# Nanobody mutations against a Methanohalophilus N-acetyltransferase

The target is UDP-4-amino-4,6-dideoxy-N-acetyl-beta-L-altrosamine N-acetyltransferase from Methanohalophilus.

Target sequence: MEILGILKSNIKLDDFELINYLNLSTTEKEMVRTWRNLEDVRKWMYNDHIISKEEHSTFLDKLHIDCSNFYWLVRHIENGYLGVLSINKVDLKNKHAYFGTYANPESKILGKGYLLDKLAIKLAFNEINLHSLKLEVIEKNKGVIFLHKKVGFEIEGKLKEYVLKKGQWENVVVMGILNRK

Starting nanobody, numbered sequentially along the chain: QVQLQESGGGLVQPGGSLRLSCAASGFTLPIDSFGWFRQAPGKEREFVAASFPIYDATNYADSVKGRFTISTDNAKNTVYLQMNSLNSGDTAVYYCAAITIDFLGGGRQKQLGYWGQGTQVTVSS

Here is the predicted structure of the unmutated complex.
Amino acid sequence: MEILGILKSNIKLDDFELINYLNLSTTEKEMVRTWRNLEDVRKWMYNDHIISKEEHSTFLDKLHIDCSNFYWLVRHIENGYLGVLSINKVDLKNKHAYFGTYANPESKILGKGYLLDKLAIKLAFNEINLHSLKLEVIEKNKGVIFLHKKVGFEIEGKLKEYVLKKGQWENVVVMGILNRK
Amino acid sequence: QVQLQESGGGLVQPGGSLRLSCAASGFTLPIDSFGWFRQAPGKEREFVAASFPIYDATNYADSVKGRFTISTDNAKNTVYLQMNSLNSGDTAVYYCAAITIDFLGGGRQKQLGYWGQGTQVTVSS
Repeated sequence: MEILGILKSNIKLDDFELINYLNLSTTEKEMVRTWRNLEDVRKWMYNDHIISKEEHSTFLDKLHIDCSNFYWLVRHIENGYLGVLSINKVDLKNKHAYFGTYANPESKILGKGYLLDKLAIKLAFNEINLHSLKLEVIEKNKGVIFLHKKVGFEIEGKLKEYVLKKGQWENVVVMGILNRK
Repeated sequence: QVQLQESGGGLVQPGGSLRLSCAASGFTLPIDSFGWFRQAPGKEREFVAASFPIYDATNYADSVKGRFTISTDNAKNTVYLQMNSLNSGDTAVYYCAAITIDFLGGGRQKQLGYWGQGTQVTVSS
């Protein structure tokens, strides 16, 4: 079983190709950096720093030897790029991880967030057989919390005043889903 | 203090071989992964090879597969890169890298990355 090999590879799921960040083209590298730097994406991240080309290049280099964090650019076979999906803090002994997503703001695909969540669950539960998947979301992002509930995540806790953003302490909600095969 | 020290670089003819070593010292946590990267003058740094001891797994850049072999000696905290069938495209400064994972409690973890200072490999006819 080569779970690490799967996590460092491109993956085909349904009508989507998950392009591992290790295999991004030059154009794709700049595209995902640009998306991450958009205000609509940054405002929901813990760190809303603008990521430079040099910082991004250093991050991509490190992914070659990272054994806990994995990133994919998600592309629909007919309808173009959907967004980004990550699996983070992977613990294969306890079979759990966290995940993150953000959508391509220019995509016309309906239900982008729902689709990204469903793909993350398929990857985590079907491809690498984790027992649970967790996420953290800023409490004010009520729409995303509702979306995660719709997909099957349940609230597991609240981290009070956990992050400082623009001079304001923000609560963070922890949500999880179990693999009940 | 934490250090990665590369050695074994030098001048070699095309078709020749070199073995690089990277000794890790001062680490208080197990090293979770080792890597080799290289940088030729005027080019961006590129990945060469990685070892993941916990998974008993390795990974290689396409340009070196079948010619280079990464290995580790856990007792010495040392990673090696055996480089065979060298060609001019392999000329670069080679850097060792390492990652440790520090668990902070509550399901959180922190990755710490380390780089060596590099060793020059020159392939010249």

All structures and binding outcomes here are computed predictions, not assay measurements.

## F34V

The F34V mutant is predicted to bind on par with the starting design, our initial reference. In CDR1, F34 only grazes target I65, and valine makes no lasting contact, so there seems little to lose. The reference stays.

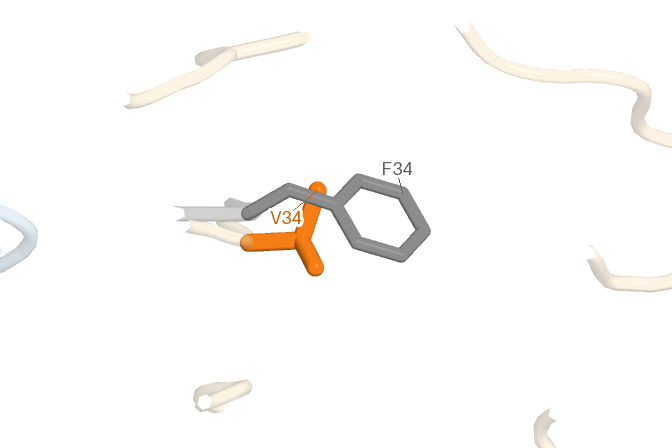
F34V, with no target residue near enough to draw; close-ups show old side chains in gray, new ones in orange and target residues in blue. The close-ups each come from a single predicted structure, whose polar contacts are dashed; the text goes by what most predictions agree on, which may be fewer bonds.

## D56G and R108S

Take D56G with R108S: predicted binding doesn't change, so neither is kept. CDR2 position 56 stays clear of the target. In CDR3, serine gives up arginine's hydrogen bond to target Y162 but also removes a positive charge near target K89, and those effects may cancel.

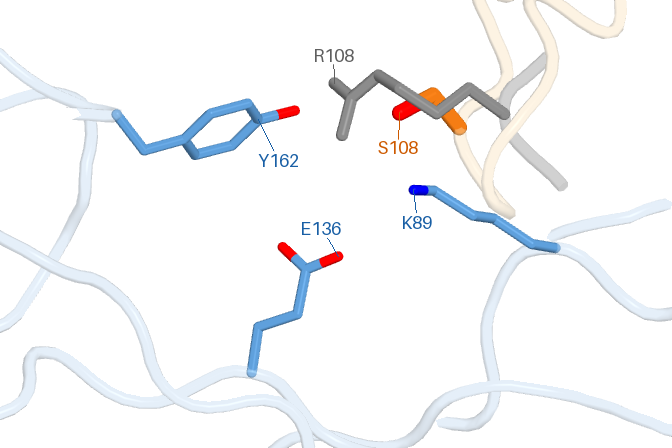
R108S beside target K89, E136 and Y162.

## F52Y

The predicted outcome for F52Y, compared with the reference, is a gain. This CDR2 ring lies against target L4, K8, I65 and C67. Tyrosine preserves that fit and adds a hydrogen bond to the backbone of target H64, which may help, although neighboring contacts shift too. This mutant becomes the reference.

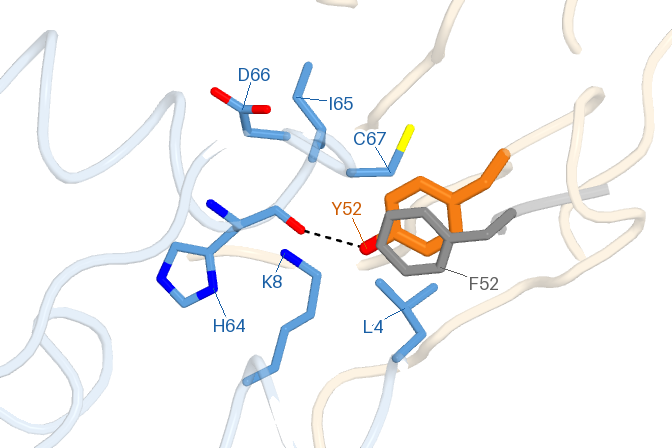
F52Y among target L4, K8, H64, I65 and C67.

## S33T and G113F

After S33T and G113F, the binder likely binds much tighter, and both carry forward. In CDR1, threonine keeps serine's hydrogen bond to the backbone of target I65. In CDR3, glycine hardly reaches target K62, whereas phenylalanine covers T58, K62 and I65 on the target helix. Burying that surface is a plausible explanation, though neither mutation is tested alone.

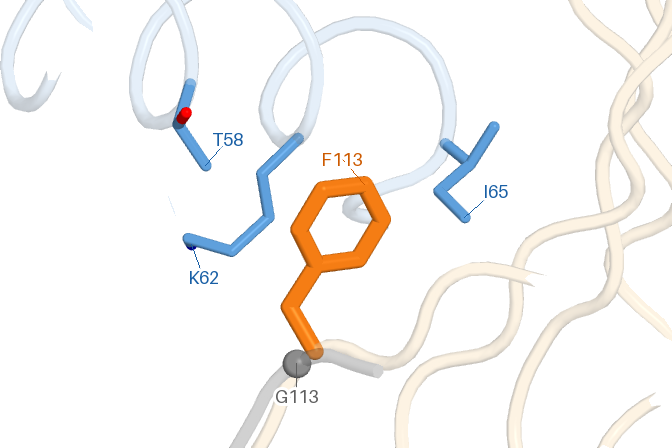
G113F with target T58, K62 and I65.

## Y52W and G107R

Grafting Y52W and G107R onto the reference leaves its modelled grip unchanged. Tryptophan touches the same residues as tyrosine, but its backbone hydrogen bond moves from target H64 to I65, and binder T33 loses its own bond there. In CDR3, R107 gains a salt bridge to target E136, a hydrogen bond to target Y98 and contact with target L159. These additions bring no net benefit, and the pair is dropped.

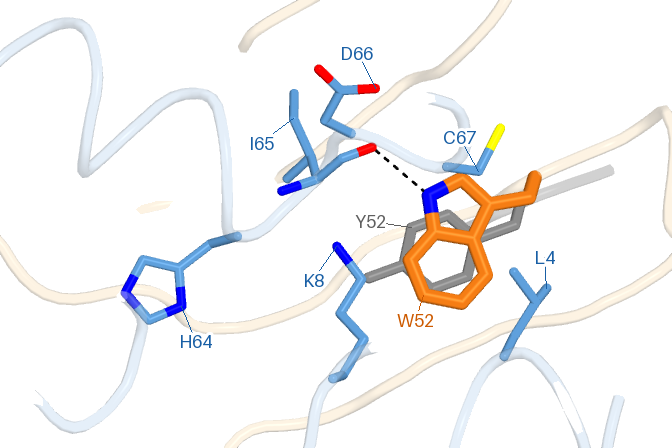
Y52W among target L4, K8, H64, I65 and C67.

## F34N and A50V

The F34N, A50V mutant has weaker predicted binding than the reference and is discarded. Asparagine loses a marginal touch on target I65, while CDR2 position 50 meets I65 as either alanine or valine. Valine might crowd the spot, or asparagine might unsettle CDR1, but the contacts don't show a cause.

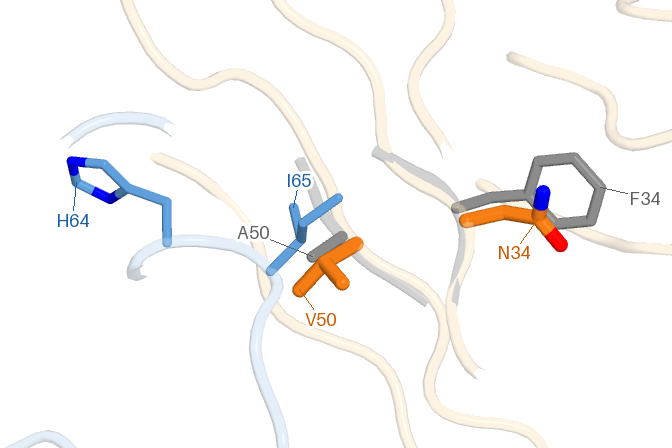
A50V and F34N near target H64 and I65.

## D32E and F103K

Consider D32E with F103K: together they help predicted binding and give us a new reference. Neither CDR1 position 32 nor CDR3 position 103 contacts the target consistently, before or after, so direct contacts don't explain the gain.

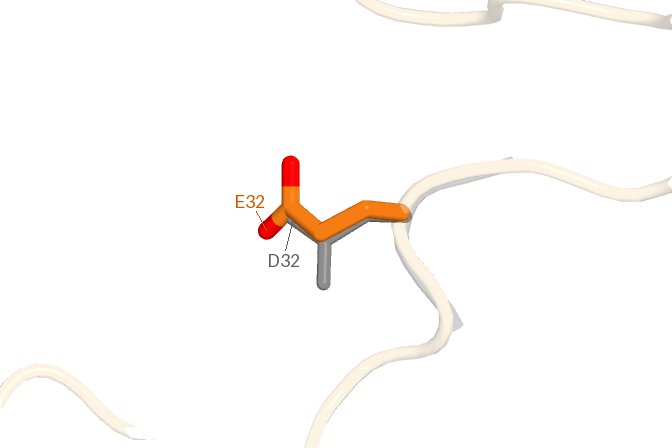
D32E, with no target residue near enough to draw.

## D56N

The computed outcome for D56N is a wash, and the reference stands. Neither side chain engages the target, which fits this CDR2 charge mattering little.

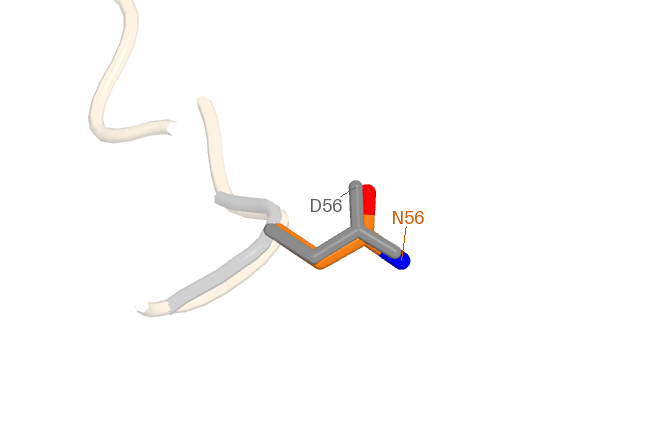
D56N, with no target residue within drawing range.

## Q111L and F113P

After Q111L and F113P, the binder likely binds far more loosely, so both are dropped. In the reference, CDR3 residue Q111 hydrogen-bonds to target K62, D66 and N69, which leucine's side chain cannot do. Proline keeps contact with target K62 but loses T58 and I65, and it constrains the backbone. Either change could be costly.

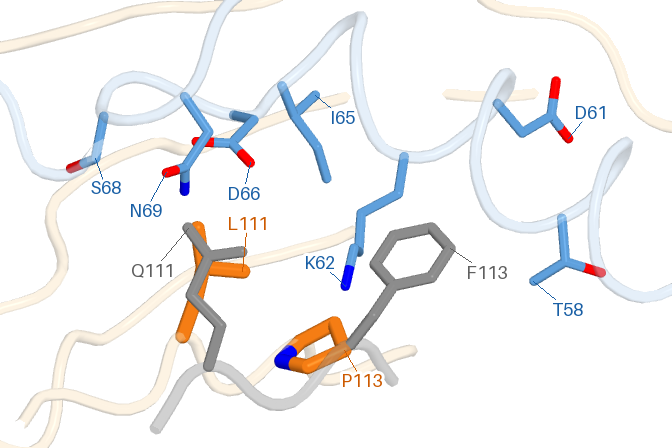
Q111L and F113P with target T58, K62, I65, D66 and N69.

## F34L and Y55A

Putting F34L and Y55A into the reference loosens its predicted grip, and neither is retained. The CDR2 ring of Y55 rests against target C67 and L92, while alanine only brushes target L4. Leucine loses the faint contact with target I65. Since F34V is tolerated earlier, the missing tyrosine is the likelier cause.

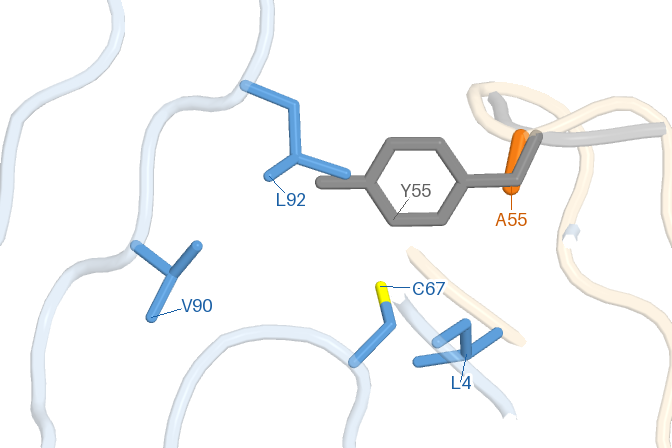
Y55A with target L4, C67, V90 and L92.

## Y52F and R108S

The Y52F, R108S mutant is expected to bind about as well as the reference, which stays. Phenylalanine keeps the ring contacts but loses the hydrogen bond to target H64. Serine hydrogen-bonds to target Y162, where arginine now simply leans against it. Despite the earlier gain from F52Y, the hydroxyl looks dispensable in this combination.

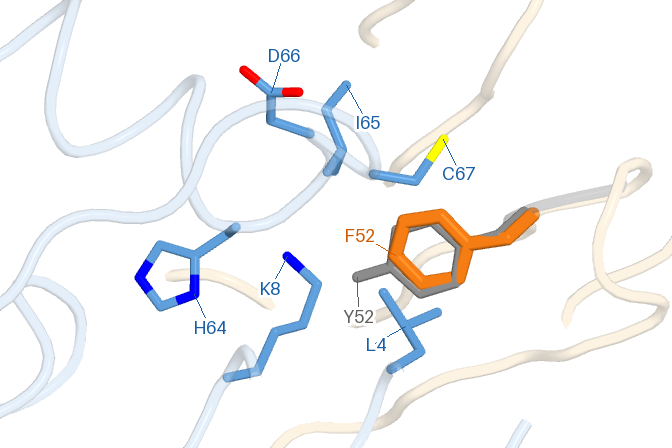
Y52F among target L4, K8, H64, I65 and C67.

## I99V and R108K

Now for I99V with R108K: they hurt predicted binding and are left behind. In CDR3, I99 spans target K62, I65 and D66, but the shorter valine reaches only I65. Lysine loses target Y162, and binder F37, A50 and Y52 also shed contacts. Because position 108 tolerates serine, I suspect the gap left by valine.

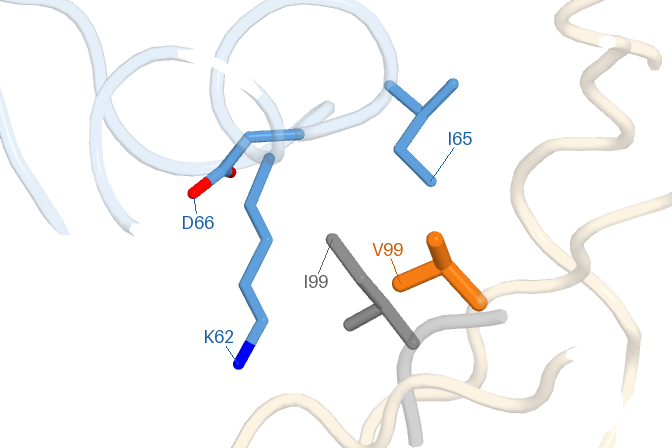
I99V beside target K62, I65 and D66.

## Q109E and F113D

The modelled outcome for Q109E with F113D is a loss, so the reference holds. CDR3 position 109 lies against target K89 either way, with no salt bridge appearing. Aspartate at 113 keeps target K62 but gives up T58 and I65. A small, charged group is probably a poor substitute for a ring over this patch.

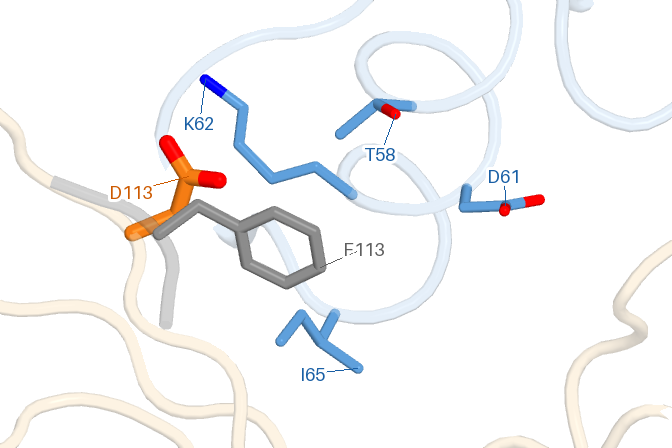
F113D with target T58, D61, K62 and I65.

## T33M and I99W

After T33M and I99W, the binder likely binds far more weakly, and the pair is rejected. No reliable bound arrangement emerges, so the new contacts are unknown. Both original residues sit right at target I65, and bulkier replacements may simply not fit.

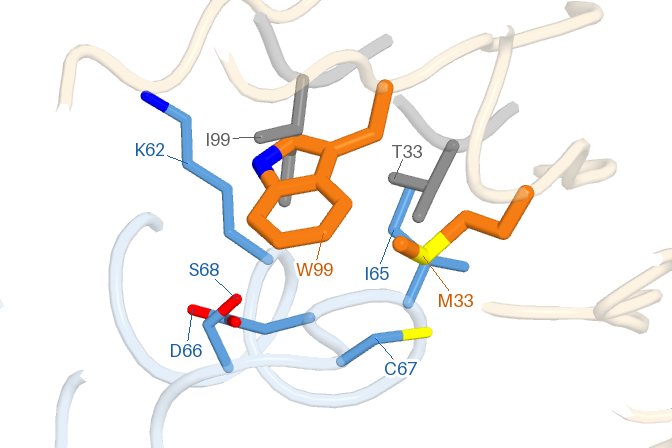
I99W and T33M with target K62, I65, D66, C67 and S68.

## Y55E and F113Y

Adding Y55E and F113Y greatly loosens the predicted grip, so neither stays. Glutamate loses target C67 and only skims target L4 and L92, nonpolar neighbors that offer its charge little. Tyrosine at 113 keeps target K62 and I65 but loses T58, while binder I99 and Q111 lose their contact and hydrogen bond, respectively, with K62. The damage can't be assigned to either mutation alone.

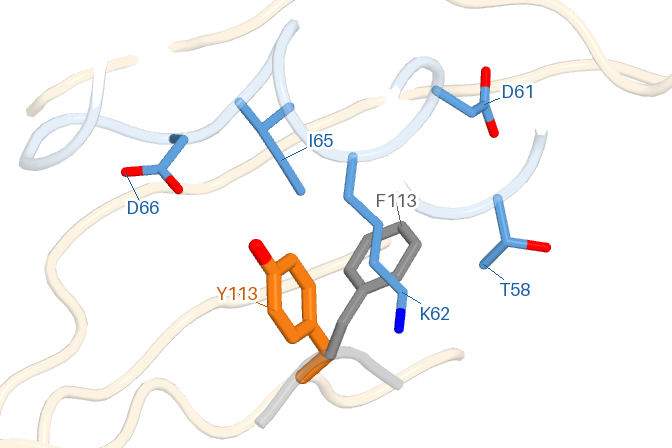
F113Y with target T58, D61, K62, I65 and D66.

## G35S and I99V

The G35S, I99V mutant is predicted to bind far more weakly than the reference and is set aside. Valine again loses target K62 and D66. In CDR1, serine presses against target I65, which glycine scarcely touches. The framework salt bridge from R45 to target D61 disappears, as does binder F37's contact with target H64. Added bulk at 35 may shift the helix, compounding the valine's shorter reach.

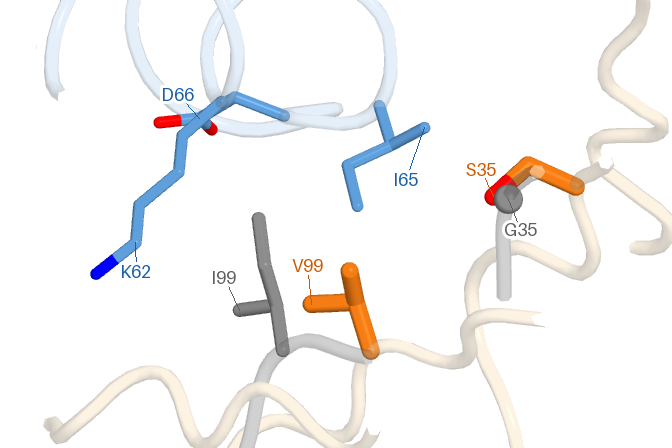
I99V and G35S near target K62, I65 and D66.

## F34Y and Y52F

Take F34Y with Y52F: computed binding doesn't change, and the reference remains. Position 34 is still only at the fringe of target I65. Phenylalanine at 52 again keeps the ring contacts without the bond to target H64, suggesting that the ring matters more than the hydroxyl here.

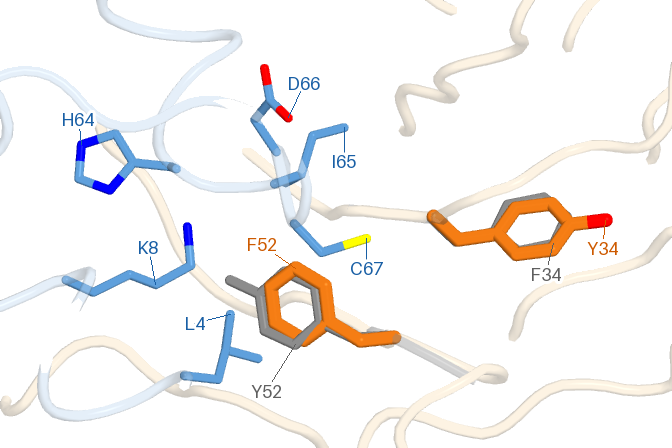
Y52F and F34Y with target L4, K8, H64, I65 and C67.

## The final design and what this target wants

The best design carries D32E, S33T, F52Y, F103K and G113F. It is predicted to bind far better than the start, with a confidently modelled interface.

Final sequence: QVQLQESGGGLVQPGGSLRLSCAASGFTLPIETFGWFRQAPGKEREFVAASYPIYDATNYADSVKGRFTISTDNAKNTVYLQMNSLNSGDTAVYYCAAITIDKLGGGRQKQLFYWGQGTQVTVSS

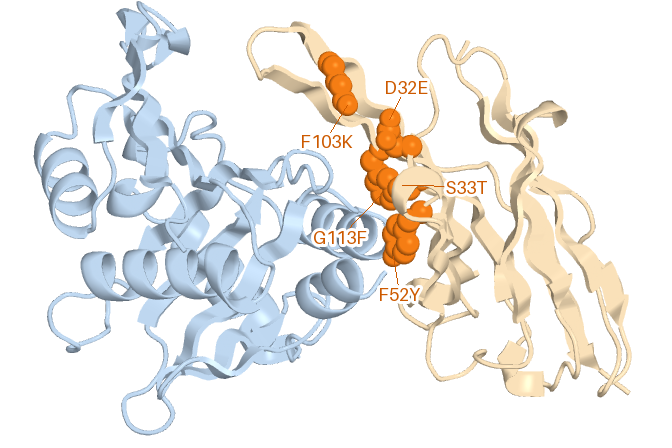
The final complex, with the target pale blue, the binder pale orange and side chains that differ from the start as orange spheres.

The predictions favor a close, largely nonpolar fit around target I65 and its helix. On the binder, that means phenylalanine at 113, isoleucine at 99, an aromatic ring at 52 and tyrosine at 55 to cover target C67 and L92. They also favor small residues nearby: threonine at 33, glycine at 35 and alanine at 50. Framework F37, F47 and W115 complete the fit, though they are never varied.

Polar support comes from binder Q111, which bonds to target K62, D66 and N69, and from the salt bridge between binder R45 and target D61. Binder positions 56 and 108 look more forgiving, as does 34 with valine or tyrosine. E32 and K103 are favored as a pair, for reasons the contacts leave open.

The predictions argue against shortening binder I99, adding bulk around target I65 at binder positions 33, 35, 50 or 99, removing Q111's polar group, or replacing Y55 or F113. Those warnings all come from paired mutations, so each is an inference about the individual position.